Substitutions in a nanobody against a YdhG-like protein

The nanobody covered a mostly helical surface of a YdhG-like domain-containing protein from Lactobacillaceae, where hydrophobic side chains lay among glutamines and a threonine. All structures and outcomes here came from a computational model and remain untested predictions.

Target sequence: MTTFAQYLAQIDSPTHRDQFAAVLQWVAQQDPQLTGVIKWNQPMFTAHGTFILGFFAAQHHFTVGPEQVIFDQFLPQIKAQSLKHGKKTFQIPFDQPVPYDLLGQLLQATLTLKATTTSFWWRG

Starting nanobody: QVQLVESGGGLVQPRGSLRLSCAASGFKGPIVFMSWYRQAPGKEREMVSTILVPGNIKNYSDSVKGRFTISRDNAKNTVYLHMNSLKPEDTAVYYCNALSRRSSPWGQGTQVTVSS

The two are predicted to dock like this:
């Protein structure tokens, strides 16, 4: 993705860079409505102008940031997979397999919830 | 009006079974999740089970996995919680929640009491 090229170049580990790039590319391919953008210096995906899912790469993990309302629904699965998490984000270590089933469910749920949303953030 | 109505709670002996129902009505647009939560006295509300309606994907908390089953009636926006092998620690008020585009209402709850 050329949209994320400058962000990816800042990742020192070539292995972590390639893994993170693969995740972003996989997300972009899950639905034709998804558009990759950089906002607040972070990779994000939108659909029809509304926020769907965000990412942030750290040294040893990357962070996944859904809407709060979606995060709350998935918290038990996040805990069951022993993923570190905050109030509305969770972490995927670069030394572990990427939970693509979880990411796919987050995308499907958010696209369904926000199918007619016109604001960037979910307000409802 | 958007409503969730739980039913099926009661008093049951250990290792017994119970089926809870939650009927959803009045929703405009798709329901994304239908979920069961519970709250025991003095404890915080916890998620028991959820179903992601698109794809019919079911998830369970570790404390109930293997004992409880969530299911949904495709025709009626009704979700069930089939509870087997009940334990005293399952005693709680069970709440239904649905997440939709415009609302995330809760039912009023149904009491499940597992006698010792």
């Amino acid at each position: 993705m050329t949209t994320f090229a400058q962000y990816l170049a800042q990742i020192d580990s070539p292995t972590h860079r390639d893994q993170f790039a693969a995740v972003l590319q996989w997300v972009a391919q899950q639905d034709p409505q998804l558009t990759g953008v950089i906002k607040w210096n972070q990779p994000m995906f939108t659909a029809h102008g509304t926020f769907i899912l965000g990412f942030f790469a750290a040294q040893h993990h990357f962070t996944v940031g859904p809407e709060q309302v979606i995060f709350d629904q998935f918290l038990p699965q996040i805990k069951a997979q022993s993923l570190k998490h905050g109030k509305k984000t969770f972490q995927i270590p670069f030394d572990q397999p990427v939970p693509y089933d979880l990411l796919g469910q987050l995308l499907q749920a958010t696209l369904t919830l926000k199918a007619t949303t016109t604001s960037f953030w979910w307000r409802g | 009006q958007v409503q969730l109505v739980e039913s099926g709670g009661g008093l049951v002996q250990p290792r017994g079974s119970l089926r809870l129902s939650c009927a959803a009505s009045g929703f405009k647009g798709p329901i994304v999740f239908m979920s069961w939560y519970r709250q025991a006295p003095g404890k915080e509300r916890e998620m028991v089970s959820t179903i992601l309606v698109p794809g019919n994907i079911k998830n369970y908390s570790d404390s109930v996995k293997g004992r409880f089953t969530i299911s949904r009636d495709n025709a009626k926006n009704t979700v069930y919680l089939h509870m087997n092998s009940l334990k005293p620690e399952d005693t709680a008020v069970y709440y239904c929640n649905a997440l939709s585009r415009r609302s995330s209402p809760w039912g009023q709850g149904t009491q499940v009491t597992v006698s010792s």

Residues are numbered sequentially along each chain, without an antibody numbering scheme. Every substitution was in the nanobody, and each step was compared with the parent sequence, the best design up to that point.

The first step, P30->F in CDR1 with G55->F in CDR2, ranked better. P30 had made no stable contact and G55 had only grazed target Q108. Now F30 lay against target T112 and F55 against Q108, although nanobody P54 lost its packing on T112. The rings probably covered more of these side chains, but their contributions could not be separated. Both were kept.

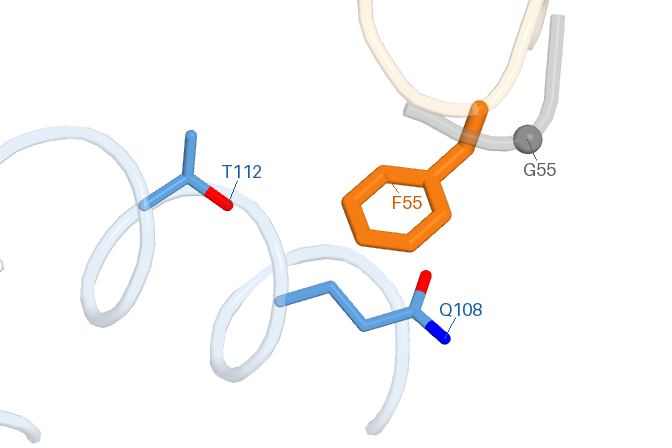
G55->F near target Q108 and T112, with the old side chain gray, the new one orange and target residues blue. The close-ups each come from a single predicted structure, whose polar contacts are dashed; the description keeps to bonds found in a majority of the models.

S104->R in CDR3 was predicted to be helpful and joined the parent sequence. The serine had no consistent contact, and the longer arginine just brushed target V69, too little to explain the gain.

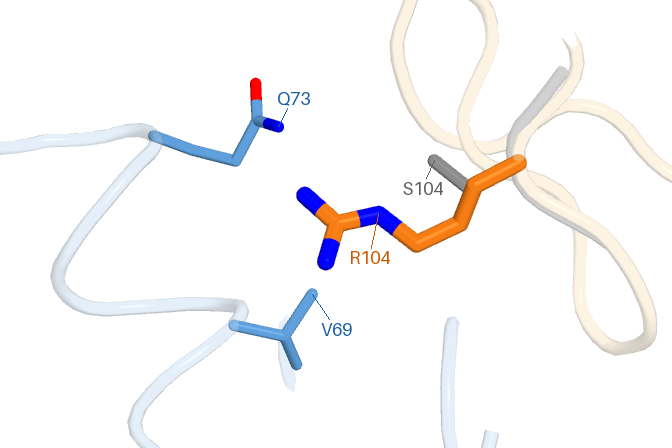
S104->R with target V69 and Q73.

P54->T in CDR2 with L99->Y in CDR3 ranked far worse. P54 had skimmed target T112 and L99 had rested on target V69 and L113, but the variant could not be placed reliably. Tyrosine may have been too bulky for that hydrophobic patch, or the loop may have needed proline's rigidity.

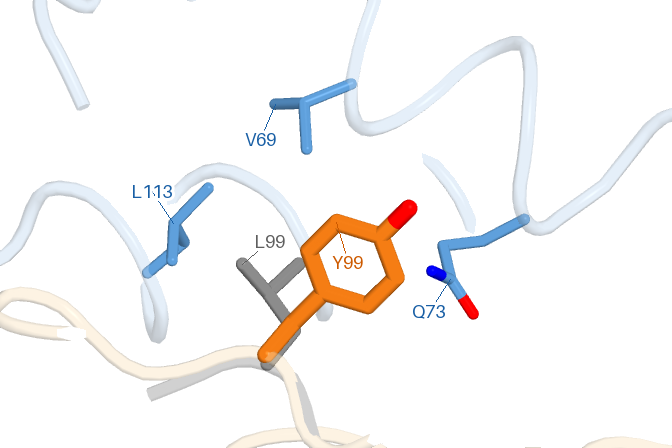
L99->Y laid onto the parent's pose, with target V69, Q73 and L113.

Pairing I57->V in CDR2 with L99->V was predicted to be very harmful. Position 57 still met target Q105, while the shorter V99 kept target V69 and exchanged L113 for W122. Nanobody F33 gained target I70 and R101 gained a backbone hydrogen bond with W122, but D62 left target A80. These shifts suggested a reseated interface that fitted less well.

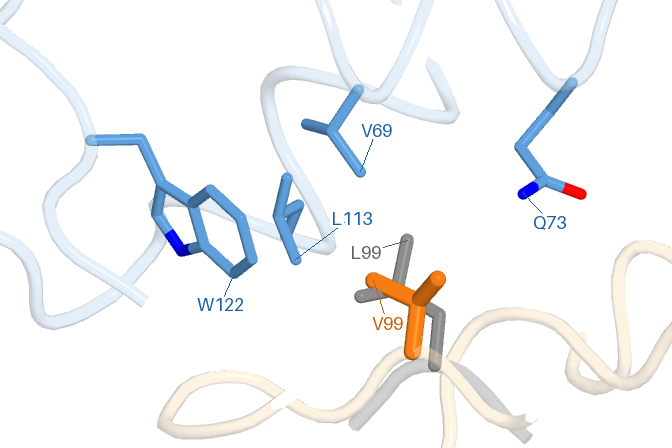
L99->V with target V69, Q73, L113 and W122.

S35->G in CDR1 and T50->D in CDR2 together ranked far worse. Both original hydroxyl residues had hydrogen-bonded to target Q73, and the variant had no dependable pose. Removing one partner of that amide and placing a charge at the other plausibly upset the polar pairing.

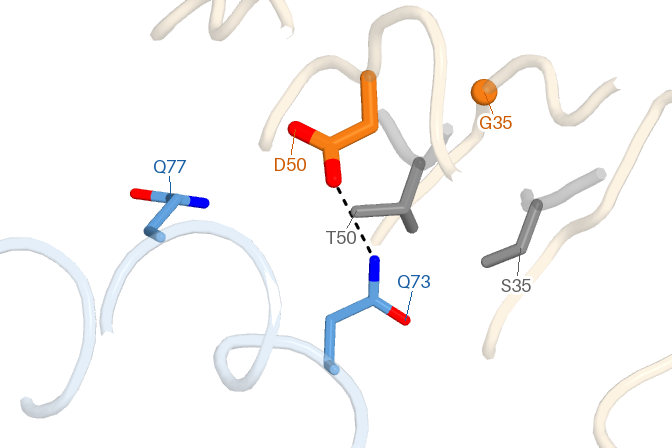
T50->D and S35->G with target Q73 and Q77.

The next step, V32->A with F33->L in CDR1, also ranked far worse. V32 had covered target T112 and L113, and F33 had spanned target Q73, F74 and A109. With both shrunk, the model found no convincing arrangement, perhaps because too little hydrophobic bulk remained between the helices.

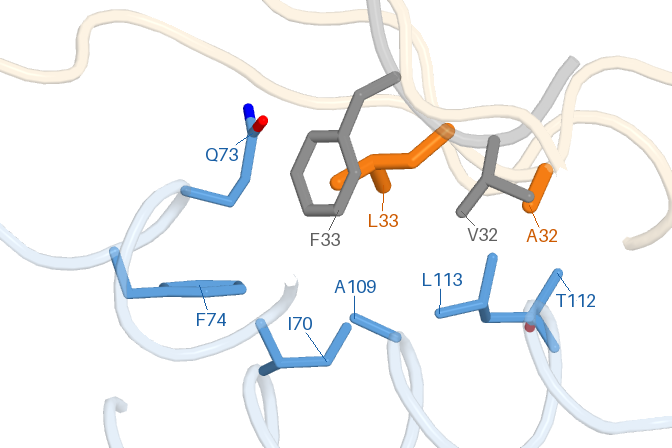
F33->L and V32->A with target I70, Q73, F74, A109, T112 and L113.

Combining F55->H with R101->F in CDR3 was predicted to be very harmful. F55 had leaned on target Q108, while R101 had hydrogen-bonded to the backbone of target T112 and lain along L113. The variant's placement was uncertain. A phenylalanine side chain cannot donate that bond, though the more polar histidine may also have mattered.

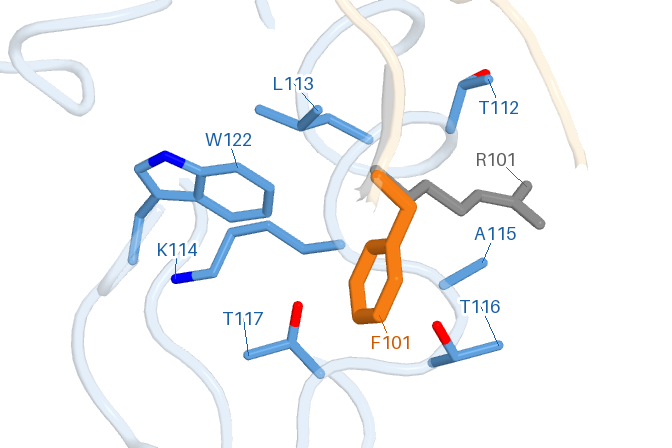
R101->F laid onto the parent's pose, with target T112 through T117 and W122.

S35->N with S103->G in CDR3 ranked better, and both entered the parent sequence. Asparagine hydrogen-bonded to target Q73 as serine had, and position 103 had no lasting contact in either form. Nanobody L99 gained packing on Q73, while M47 and T50 lost their contacts with it and N59 lost its hydrogen bond to target Q77. An amide can both donate and accept hydrogen bonds, which may have suited Q73, but glycine could also have helped CDR3 settle.

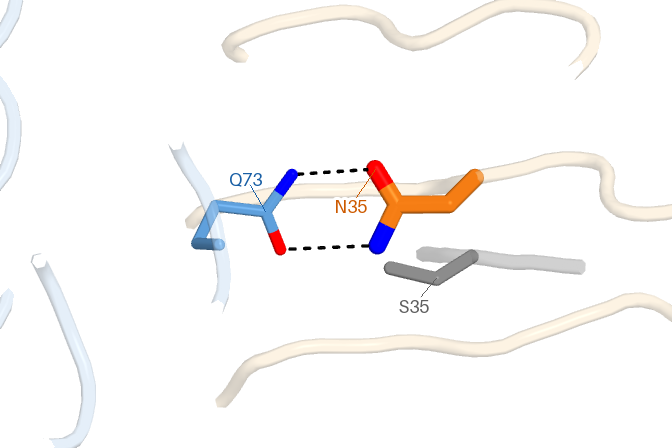
S35->N with target Q73.

L52->R in CDR2 with R101->Q ranked far worse. L52 had sat on target A109 and R101 had engaged T112 and L113, whereas the variant gave no trustworthy pose. A charge would be a poor match for alanine's methyl group, and glutamine might have fallen short of the target backbone.

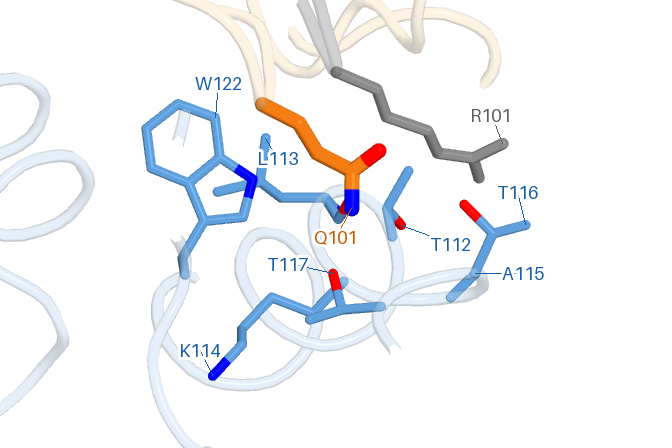
R101->Q laid onto the parent's pose, with target T112 through T117 and W122.

On its own, P54->I was predicted to be very harmful. Proline had packed against target T112 in this parent, and isoleucine scarcely reached it. Since hydrophobicity was retained, proline's shape or its restraint of the CDR2 backbone probably mattered.

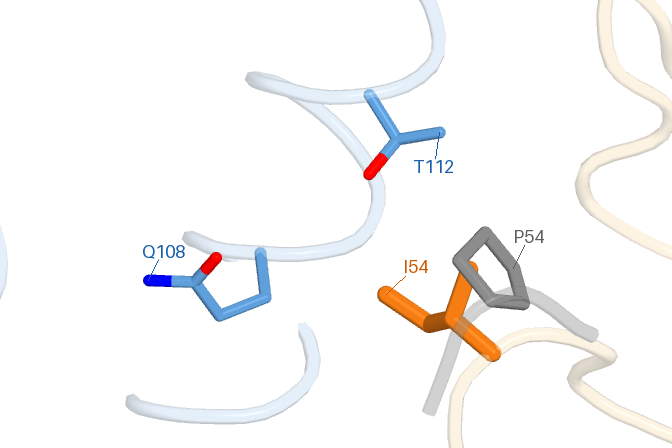
P54->I with target Q108 and T112.

F55->W ranked worse. Both rings lay against target Q108, so the contacts did not explain the difference, and the larger indole found no additional partner.

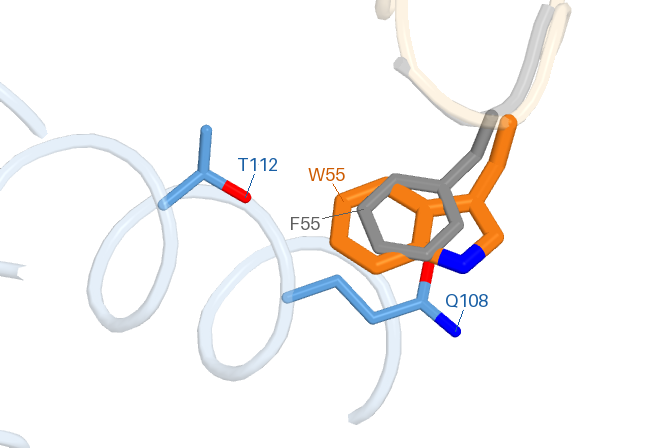
F55->W with target Q108 and T112.

The reversion N35->S, together with F55->L, was predicted to be harmful. Serine still hydrogen-bonded to target Q73, and L55 touched target Q105 as well as Q108. Nanobody M47 regained Q73 and L52 reached Q105, but L99 left Q73 and N59 lost its hydrogen bond to Q105. Giving up either the amide or the flat ring could have been the cost.

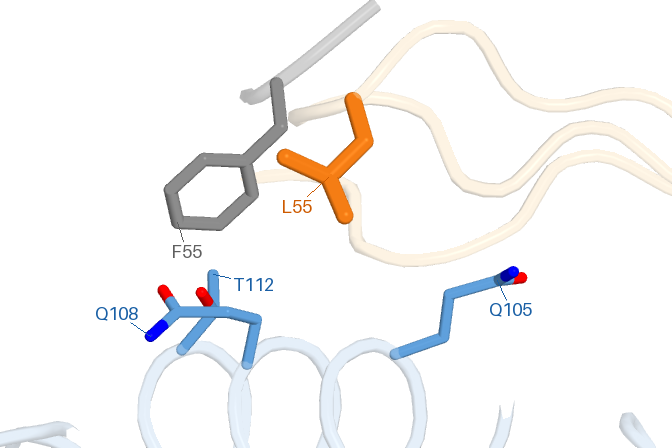
F55->L with target Q105, Q108 and T112.

P54->E with I57->T ranked worse. Packing on target T112 and Q105 gave way to hydrogen bonds, from E54 and T57 respectively, and E54 also lay against target Q108. Nanobody L52 gained target F74 and Q105, and F55 gained Q105. However, V32 lost T112, and F33 and L52 both lost target A109. The polar gains apparently did not repay the lost hydrophobic cover.

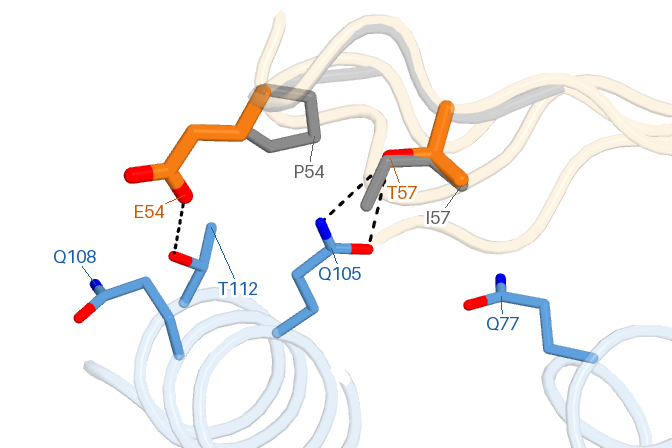
I57->T and P54->E with target Q77, Q105, Q108 and T112, the old binder laid onto the new pose.

N35->R alone was predicted to be very harmful. Asparagine had hydrogen-bonded to target Q73, but with arginine the model could not settle on a pose. The long, charged side chain was probably too much for a site that had accommodated serine and asparagine.

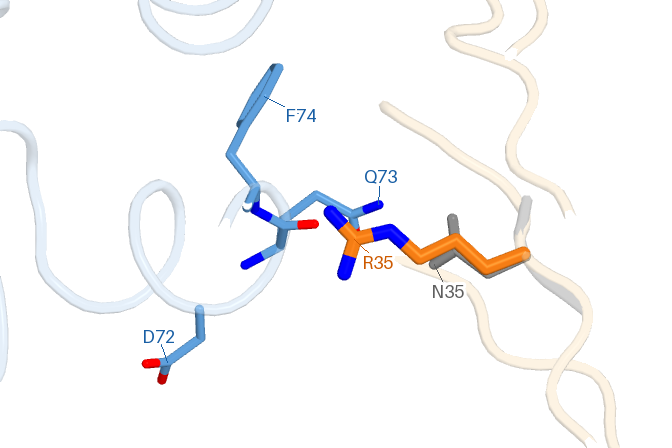
N35->R laid onto the parent's pose, with target D72, Q73 and F74.

F33->R ranked far worse as well. The ring had bridged target Q73, F74 and A109, and no reliable complex emerged without it. Arginine would have brought a charge into a largely nonpolar spot that is better suited to a phenyl ring.

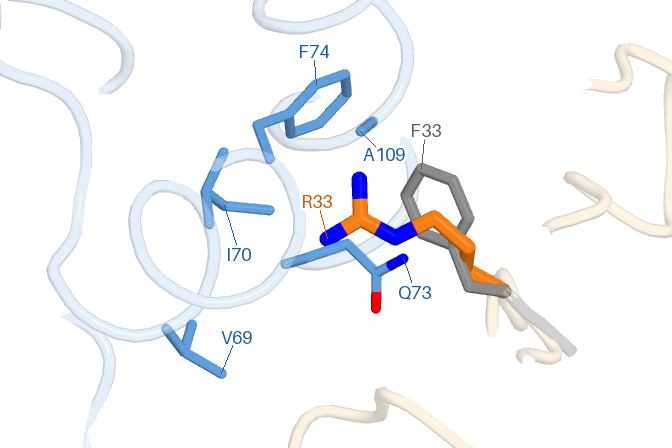
F33->R laid onto the parent's pose, with target V69, I70, Q73, F74 and A109.

S100->N in CDR3 was predicted to be very harmful. Either side chain only grazed target L113 and W122, though nanobody F30 lost its packing on target T112. The contacts hardly accounted for so large a drop, and an effect on loop shape was one possibility.

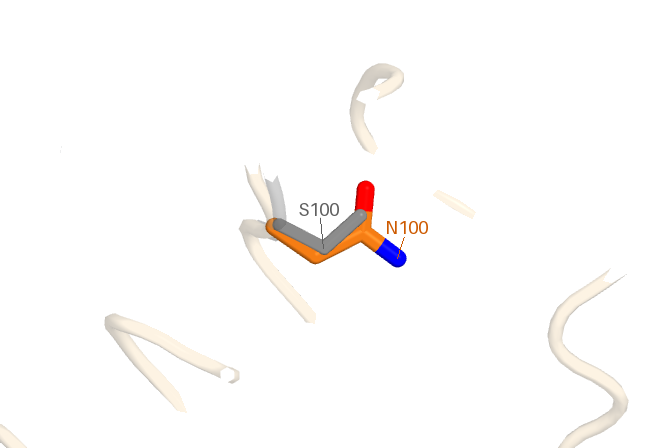
S100->N, with no target residue close enough to be drawn.

N35->G by itself ranked far worse. Its hydrogen bond to target Q73 disappeared, as did the packing of nanobody L99 on that residue. Nanobody R104 formed hydrogen bonds to Q73 and the backbone of target V69, but these seemed unable to replace a small polar side chain at position 35.

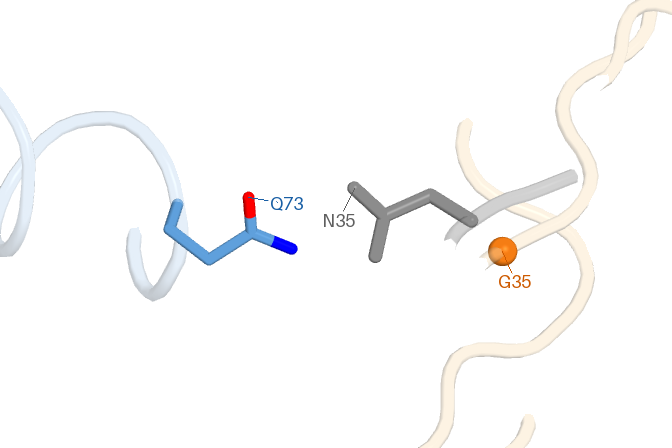
N35->G with target Q73.

The reversion F30->P with F33->Y ranked worse. Proline only skimmed target T112, where the ring had packed, and Y33 kept target Q73 and F74 but lost A109. Nanobody L99 and R101 both left target L113, R101 traded its hydrogen bond to the T112 backbone for one to target T116, and R104 packed against target D72. Either the missing ring or the added hydroxyl could have loosened the hold on this helix.

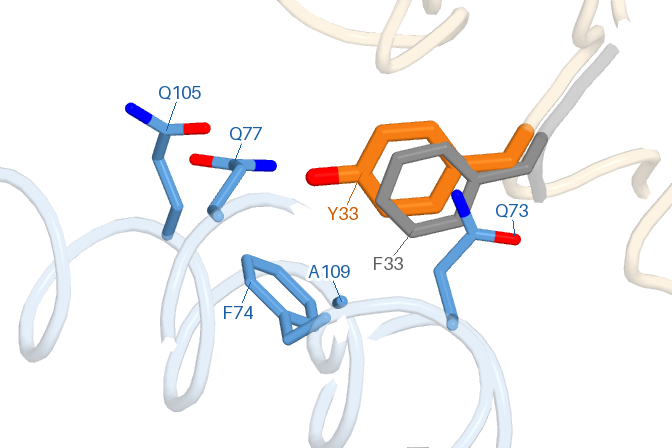
F33->Y with target Q73, F74, Q77, Q105 and A109.

The best design overall came from the eighth step and carried P30->F, S35->N, G55->F, S103->G and S104->R. It ranked far better than the start, and its interface was modelled with confidence. In that model, R104 packed on target V69 and formed a salt bridge with D72.

Final nanobody: QVQLVESGGGLVQPRGSLRLSCAASGFKGFIVFMNWYRQAPGKEREMVSTILVPFNIKNYSDSVKGRFTISRDNAKNTVYLHMNSLKPEDTAVYYCNALSRRGRPWGQGTQVTVSS

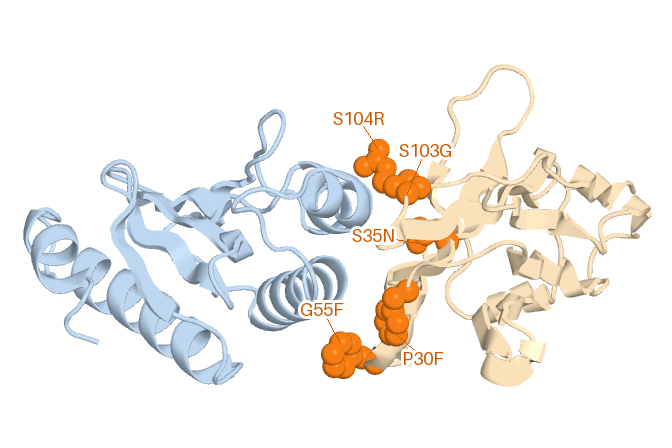
The whole final complex, with the target pale blue, the nanobody pale orange and side chains that differ from the start as orange spheres.

For this target, the predictions favored a hydrophobic center, with nanobody F33 against target Q73, F74 and A109, V32 over A109, T112 and L113, L52 on A109, and L99 on V69, Q73 and L113. Beside it, they favored a small hydrogen-bonding residue at position 35 for target Q73, with asparagine in the best design. Around that center, the preferred pattern was F30 and P54 on target T112, F55 on Q108, I57 on Q105, R101 reaching the T112 backbone and R104 near V69 and D72. Support for positions 30, 32, 52, 57, 99 and 101 came only from paired substitutions and was less direct. The clearest choices to avoid, each tested alone, were arginine at 33 or 35, glycine at 35, isoleucine at 54, asparagine at 100 and, less severely, tryptophan at 55.